User: My target is a bacterial ABM domain-containing protein: MTVSIIIKRIVKDDTMAAQLAPFIVQLRSRAAAQPGFLSSQTFSCLDCEGEYLVISNWHTLEDWNRWMNSDERMVIQKNVDELLGDKTHYRYYEPVVGGISPRFQK

My starting antibody Fv is: VH: QVQLVESGGGVVRPGRSLRLSCAASGFTKSNPESNWVRQAPGKGLEWVAYIGYDGSEKYYRDSVKGRFTISRDDSKNTLYLQMNSLRTEDTAVYYCARPDFDFDESTGKSTTSIVWGLGTTVTVSS VL: DIVMTQSPLSLSVTPGEPASISCRSSQSFPNPNANALVDWYLQKPGHSPQLLIYLNLFRASGVPDRFSGSGSGTEYTLKISRVEAEDVGVYYCMQEGAYTWTFGQGTKLEIK

Modelled complex:
Amino acid sequence: MTVSIIIKRIVKDDTMAAQLAPFIVQLRSRAAAQPGFLSSQTFSCLDCEGEYLVISNWHTLEDWNRWMNSDERMVIQKNVDELLGDKTHYRYYEPVVGGISPRFQK
Amino acid sequence: QVQLVESGGGVVRPGRSLRLSCAASGFTKSNPESNWVRQAPGKGLEWVAYIGYDGSEKYYRDSVKGRFTISRDDSKNTLYLQMNSLRTEDTAVYYCARPDFDFDESTGKSTTSIVWGLGTTVTVSS
Amino acid sequence: DIVMTQSPLSLSVTPGEPASISCRSSQSFPNPNANALVDWYLQKPGHSPQLLIYLNLFRASGVPDRFSGSGSGTEYTLKISRVEAEDVGVYYCMQEGAYTWTFGQGTKLEIK
Repeated sequence: MTVSIIIKRIVKDDTMAAQLAPFIVQLRSRAAAQPGFLSSQTFSCLDCEGEYLVISNWHTLEDWNRWMNSDERMVIQKNVDELLGDKTHYRYYEPVVGGISPRFQK
Repeated sequence: QVQLVESGGGVVRPGRSLRLSCAASGFTKSNPESNWVRQAPGKGLEWVAYIGYDGSEKYYRDSVKGRFTISRDDSKNTLYLQMNSLRTEDTAVYYCARPDFDFDESTGKSTTSIVWGLGTTVTVSS
Repeated sequence: DIVMTQSPLSLSVTPGEPASISCRSSQSFPNPNANALVDWYLQKPGHSPQLLIYLNLFRASGVPDRFSGSGSGTEYTLKISRVEAEDVGVYYCMQEGAYTWTFGQGTKLEIK
């Protein structure tokens, strides 16, 4: 089952954007070469300035976790987090076939 | 193992065109980012062009922008550089370069390499 | 535009002695302790470039541990703890930008 990793970044201004760009490109470039990588796309928020959303698709969650925990990724990600002033947050999703049935339970 | 082989170089007059090819073999992933780098005789290395893993992003050094086009054909594992309106300052050995990532299941670690081709020579002279 | 300036441009070393090559980037990173996107290459005579050090700190596969990278901010250094005859060639630092590579001018290493 494929998984989608959602990353949101708040980039304060063009100076921060320019400083981040080399590290973001390196993260994407290296991720694209990992076993299990499928695709990645970055979106800018049309109704909120400076917000960017990355959707990264992988063959399995284990493939993503292997990349997520690699030393090379962590070195690059440390630069991103320091420039942003906060740790990066990740959300994990999988596809749902058909509609979503309401479930109300305790 | 992994190998990159460039071809399509030659001797041409200014204003002419050449198309370089870079054939890849032995890589575990067919769609990494790729670069062209050149080296003029007796000079250092100079980056020329980049293409992203899905082919949607292409970037060029200013001196070749509008004249050179990078492209890829993933069904043939081949990278291309179309060089139009060639100038004498384009004379160089042209290399393709792309990542190769090893993964050792026994250690769970990956390592990075950048694989370079052998180069193909482009000479632009009148 | 990033400019990478190497020093020295030429180096002559007695076998078994250490060597050090510096590279200065025209662009600094905000955290002086953060690893920069700086790589080191060796081009041996008649050969294609080969990666030695990537992300300033990691040795590429097959590279002897006598090679090491260090530095931060705008200053980066490649060290060879004990030079051997096979180390002859031209050394390049390279900074990875957004979609671009910027090489230094190269440092020619020769054996005395």

How does it sit on the target?

Advisor: It lies mostly across helices. VL CDR-L1 meets target Q19, F23, N79, E82 and L83, CDR-L2 covers the area around target E72, and CDR-L3 reaches target A21, V25, Q26 and R28. VH adds contacts around target S29, R30 and A33. Numbering is sequential along each chain. Every structure and binding outcome here is predicted, and none is measured.

User: VL F58 rests against target D71, E72 and V75, while VL G97 grazes target P22. How would binding shift with VL F58→N and G97→L?

Advisor: It is predicted to weaken sharply. The mutant has no reliable pose, so contacts cannot explain the loss. Removing an aromatic face and replacing a flexible glycine could each contribute.

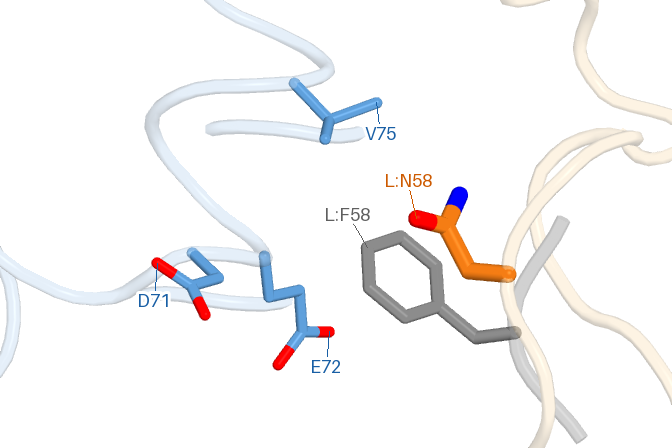
VL F58→N beside target D71, E72 and V75, with the old side chain gray, the new one orange and target residues blue. Dashes in these pictures mark polar contacts in a single prediction; a bond that most other predictions lack is treated as absent in the text.

User: VH T111 only brushes target E72. Could VH T111→S, with VL G97→I beside target P22, cost the binder some grip?

Advisor: Yes, the predicted grip loosens. VH S111 has no stable contact, and VL I97 still only skims target P22. VL D39 gains a salt bridge to target R30, but VL E96 loses its hydrogen bond to target Q26. A branched residue may disturb CDR-L3.

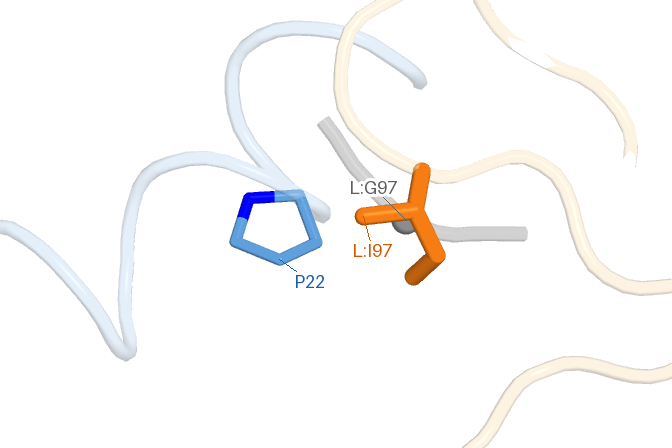
VL G97→I beside target P22.

User: VL Y99 lies against target V25 and R28, hydrogen-bonding to the latter. What's the likely effect of VL Y99→D with G97→E?

Advisor: A predicted loss in binding. Neither acid holds a contact, and VH T112 loses its backbone hydrogen bond to target E72. Aspartate is probably too short and polar to replace the ring.

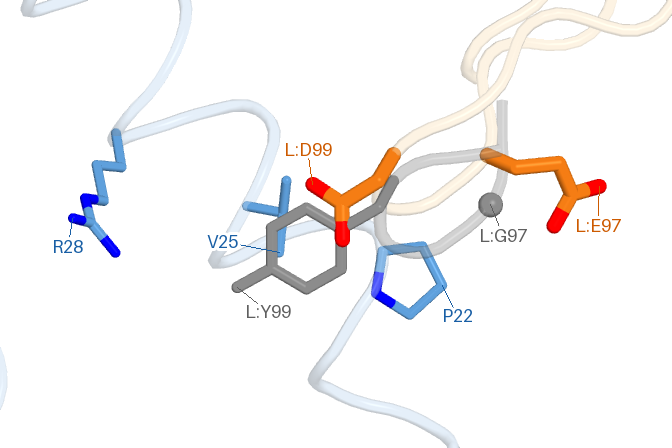
VL Y99→D and G97→E near target P22, V25 and R28.

User: VH Y53 touches target A32 and F37 and hydrogen-bonds to the S40 backbone. VL L55 nestles against target R30, E72 and I76. Do VH Y53→F and VL L55→G compromise binding relative to the parent, still the starting design?

Advisor: Yes, severely, by prediction. VH F53 keeps packing without the hydrogen bond, but VL G55 loses hold of the target. The pose moves, and VL Y54 loses its hydrogen bond to target E72. The leucine may anchor this region, though either mutation could matter.

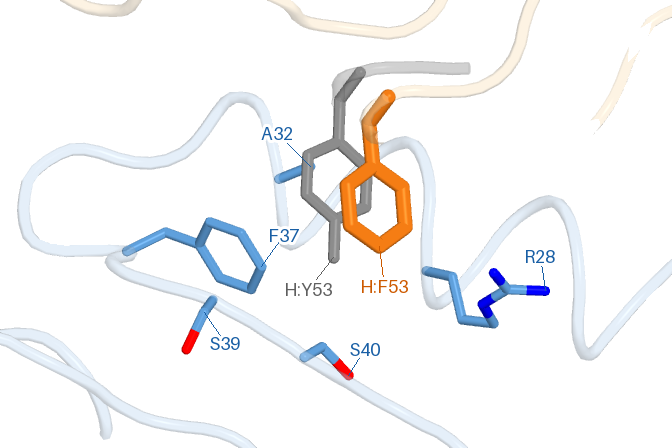
VH Y53→F among target R28, A32, F37, S39 and S40.

User: VH F101 sits on target R30 and A33, and VL A34 hardly reaches target N79 and E82. How would binding shift with VH F101→Y and VL A34→V?

Advisor: It is predicted to strengthen greatly, making this mutant the parent. VH Y101 keeps the same partners, while VL V34 fits against target F23, N79, E82 and L83. VL N31 and N33 also gain contacts with target E82. Valine plausibly fills an underused space, but the mutations share the credit.

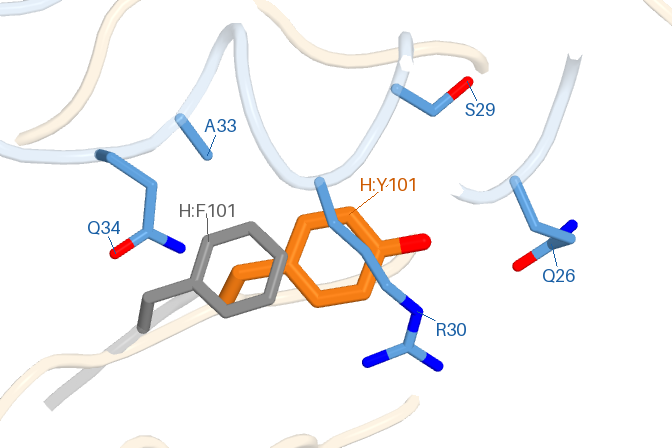
VH F101→Y near target Q26, S29, R30, A33 and Q34.

User: VL F29 leans on target Q19 and F23. Could VL F29→Y, with L55→A at the target's R30, E72 and I76 patch, cost some grip?

Advisor: Yes, the modelled grip loosens. VL Y29 keeps both partners, whereas A55 has no lasting contact. Alanine seems too short to reach the patch.

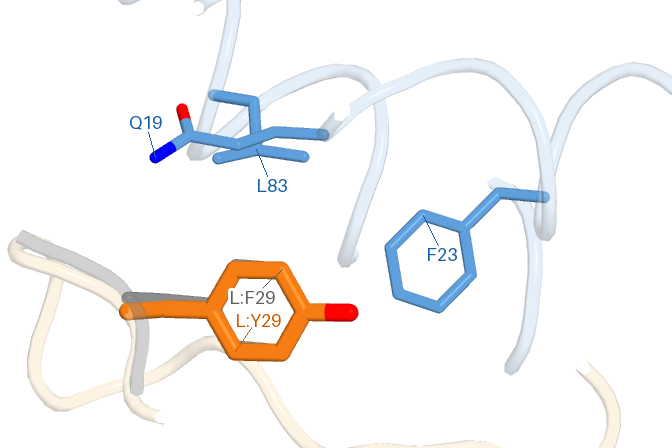
VL F29→Y beside target Q19, F23 and L83.

User: VL N33 contacts target E82, and VL A98 contacts target A21. What's the likely effect of VL N33→K and A98→S?

Advisor: Binding is predicted to weaken. VL K33 only grazes target E82, and VL S98 skims target A21, P22 and V25. VL N31 also loses its bond to the target E82 backbone. Serine's hydroxyl may suit its nonpolar surroundings poorly.

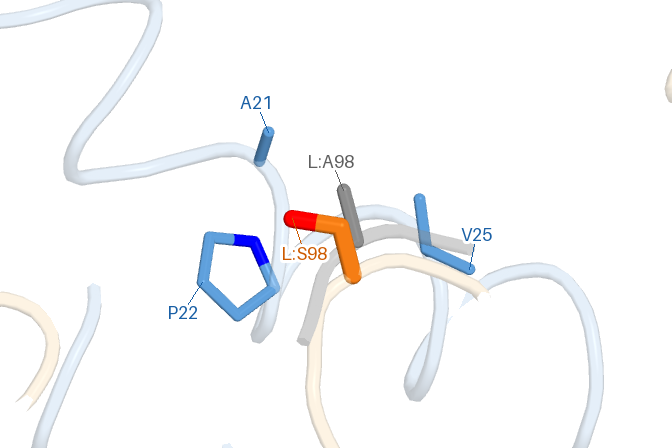
VL A98→S near target A21, P22 and V25.

User: VH Y101 covers target R30 and A33, and VL L55 meets target R30, E72 and I76. Do VH Y101→L and VL L55→W compromise binding?

Advisor: Yes, the predicted loss is large. VH L101 trades the ring's partners for target Q34. VL W55 keeps leucine's partners and adds target Q26, so touching more need not mean fitting better. The lost tyrosine, tryptophan's bulk or both may be responsible.

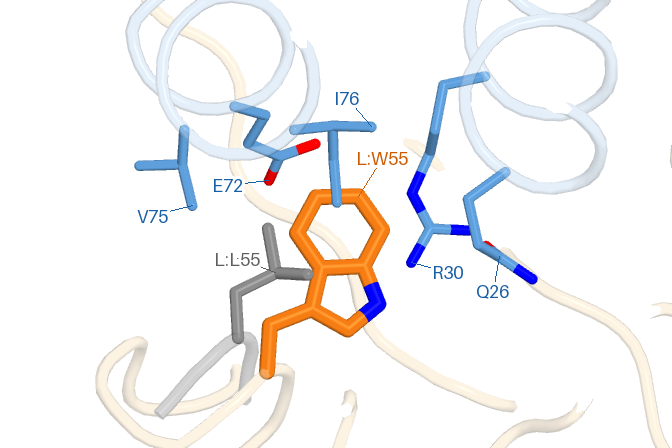
VL L55→W among target Q26, R30, E72, V75 and I76.

User: VH Y50 brushes target S29, and VL A98 rests on target A21. How would binding shift with VH Y50→R and VL A98→Y?

Advisor: It is expected to weaken greatly. VH R50 stays marginal, while VL Y98 reaches target A21 and V25. Hydrogen bonds disappear between VL Y54 and target E72, and between VL N31 and the target E82 backbone. The added bulk or charge may unsettle the wider interface.

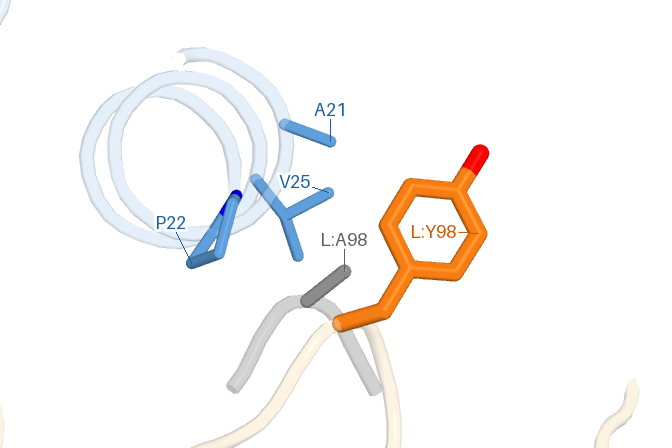
VL A98→Y near target A21, P22 and V25.

User: VH T111 grazes target E72, which VL L55 contacts along with target R30 and I76. Could VH T111→R and VL L55→D cost some grip?

Advisor: Yes, the predicted grip loosens drastically, with no trustworthy pose to interpret. Every replacement of VL L55 so far accompanies a loss, suggesting that leucine's size and nonpolar character matter, though each comes with another mutation.

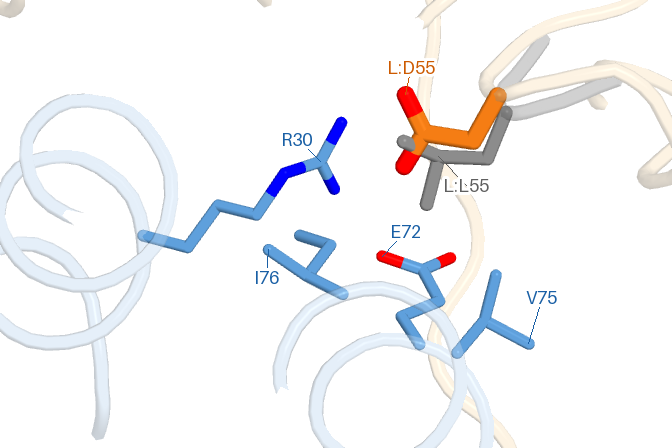
VL L55→D, laid onto the parent's pose, near target R30, E72, V75 and I76.

User: VL N31 hydrogen-bonds to the side chain and backbone of target E82, and VL E96 to target Q26. What's the likely effect of VL N31→H and E96→L?

Advisor: A predicted gain in binding, and this mutant becomes the parent. Those hydrogen bonds give way to packing, VL H31 against target L83 and VL L96 against target Q26. Leucine may avoid the cost of burying a charge.

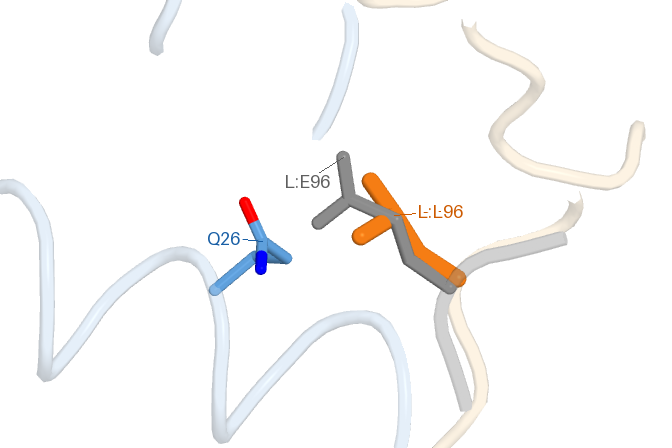
VL E96→L beside target Q26.

User: VL H31 now touches target L83, while VL N33 touches target E82 and bonds through its backbone to target K78. Do VL H31→N and N33→K compromise binding?

Advisor: No, the mutant is predicted to roughly match the parent, which stays. VL N31 regains its bonds to target E82, and VL K33 rests on E82 without the K78 bond. This hints that VL L96 matters more than H31, although the lysine clouds the comparison.

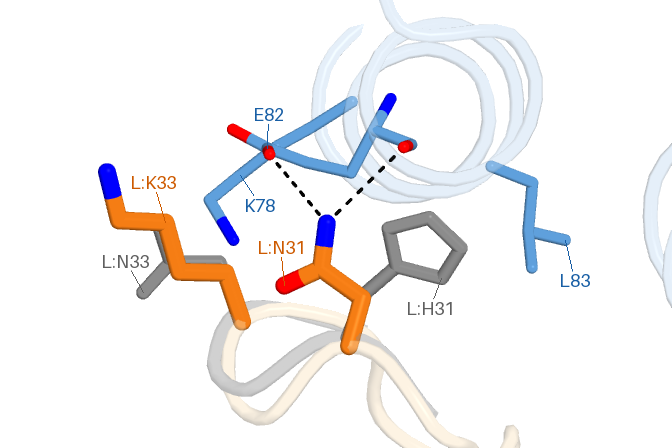
VL N33→K and H31→N near target K78, E82 and L83.

User: VL N35 bonds through its backbone to target N79. How would binding shift with VL N35→K, plus N33→K beside target K78 and E82?

Advisor: It is not expected to shift, so the parent stays. VL K33 again keeps only target E82, VL K35 retains its bond, and VL L57 picks up target V75. A backbone hydrogen bond can survive a side-chain swap, which may explain the tolerance at VL 35.

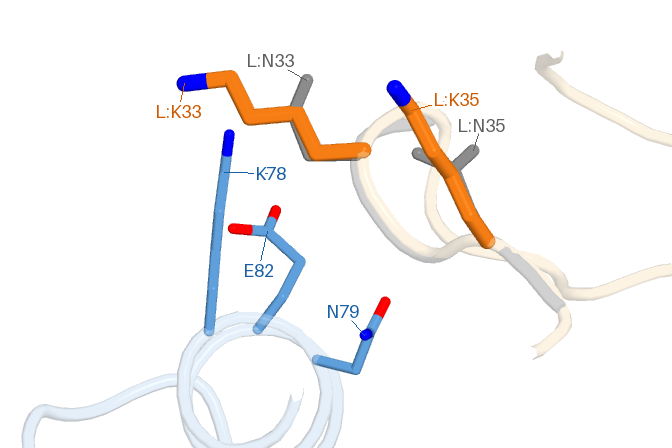
VL N33→K and N35→K near target K78, N79 and E82.

User: VH S110 skims target Q34 and E72, and VL Y99 now rests only on target V25. Could VH S110→T and VL Y99→F cost some grip?

Advisor: No, the expected grip stays about as before, and neither is kept. VH T110 hydrogen-bonds to target Q34, and VL F99 still covers target V25. The tyrosine hydroxyl appears dispensable here.

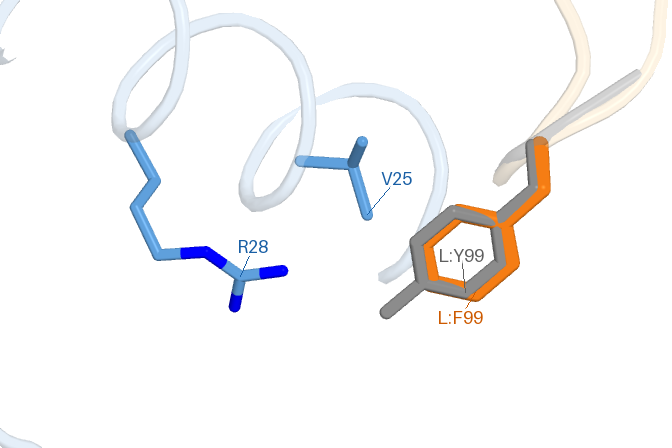
VL Y99→F beside target V25 and R28.

User: Which design ranks best overall?

Advisor: The one carrying VH F101→Y and VL N31→H, A34→V and E96→L. It has a confidently modelled interface and is predicted to bind far better than the start: VH: QVQLVESGGGVVRPGRSLRLSCAASGFTKSNPESNWVRQAPGKGLEWVAYIGYDGSEKYYRDSVKGRFTISRDDSKNTLYLQMNSLRTEDTAVYYCARPDYDFDESTGKSTTSIVWGLGTTVTVSS VL: DIVMTQSPLSLSVTPGEPASISCRSSQSFPHPNVNALVDWYLQKPGHSPQLLIYLNLFRASGVPDRFSGSGSGTEYTLKISRVEAEDVGVYYCMQLGAYTWTFGQGTKLEIK

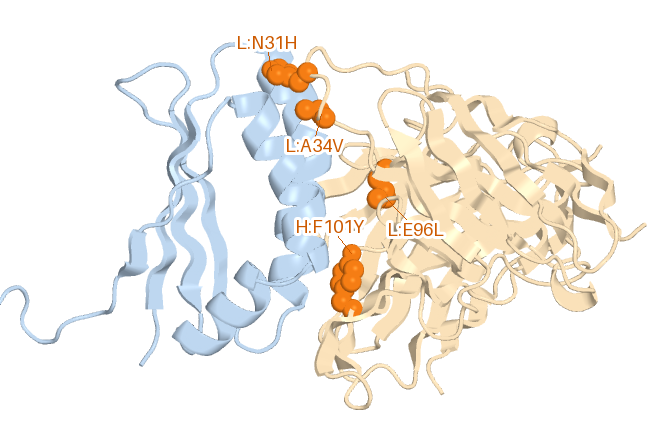
The whole final complex, with the target pale blue, the binder pale orange and side chains that differ from the start as orange spheres.

User: What does this target want from a binder?

Advisor: Since the mutations come in pairs, single-position preferences are inferences. The predictions favor snug nonpolar packing on the helices: valine at VL 34 against target F23 and L83, leucine at VL 55 against target R30, E72 and I76, and leucine at VL 96 against target Q26. They also favor aromatic rings at VH 101, VL 58 and VL 99, with VH T112 and VL Y54 hydrogen-bonding to target E72.

VL 31, 33 and 35 appear more permissive, though lysine at the latter two brings no predicted gain. The predictions favor keeping VL G97 and A98, and disfavor shrinking, enlarging or charging VL L55, or placing acids at VL 97 and 99.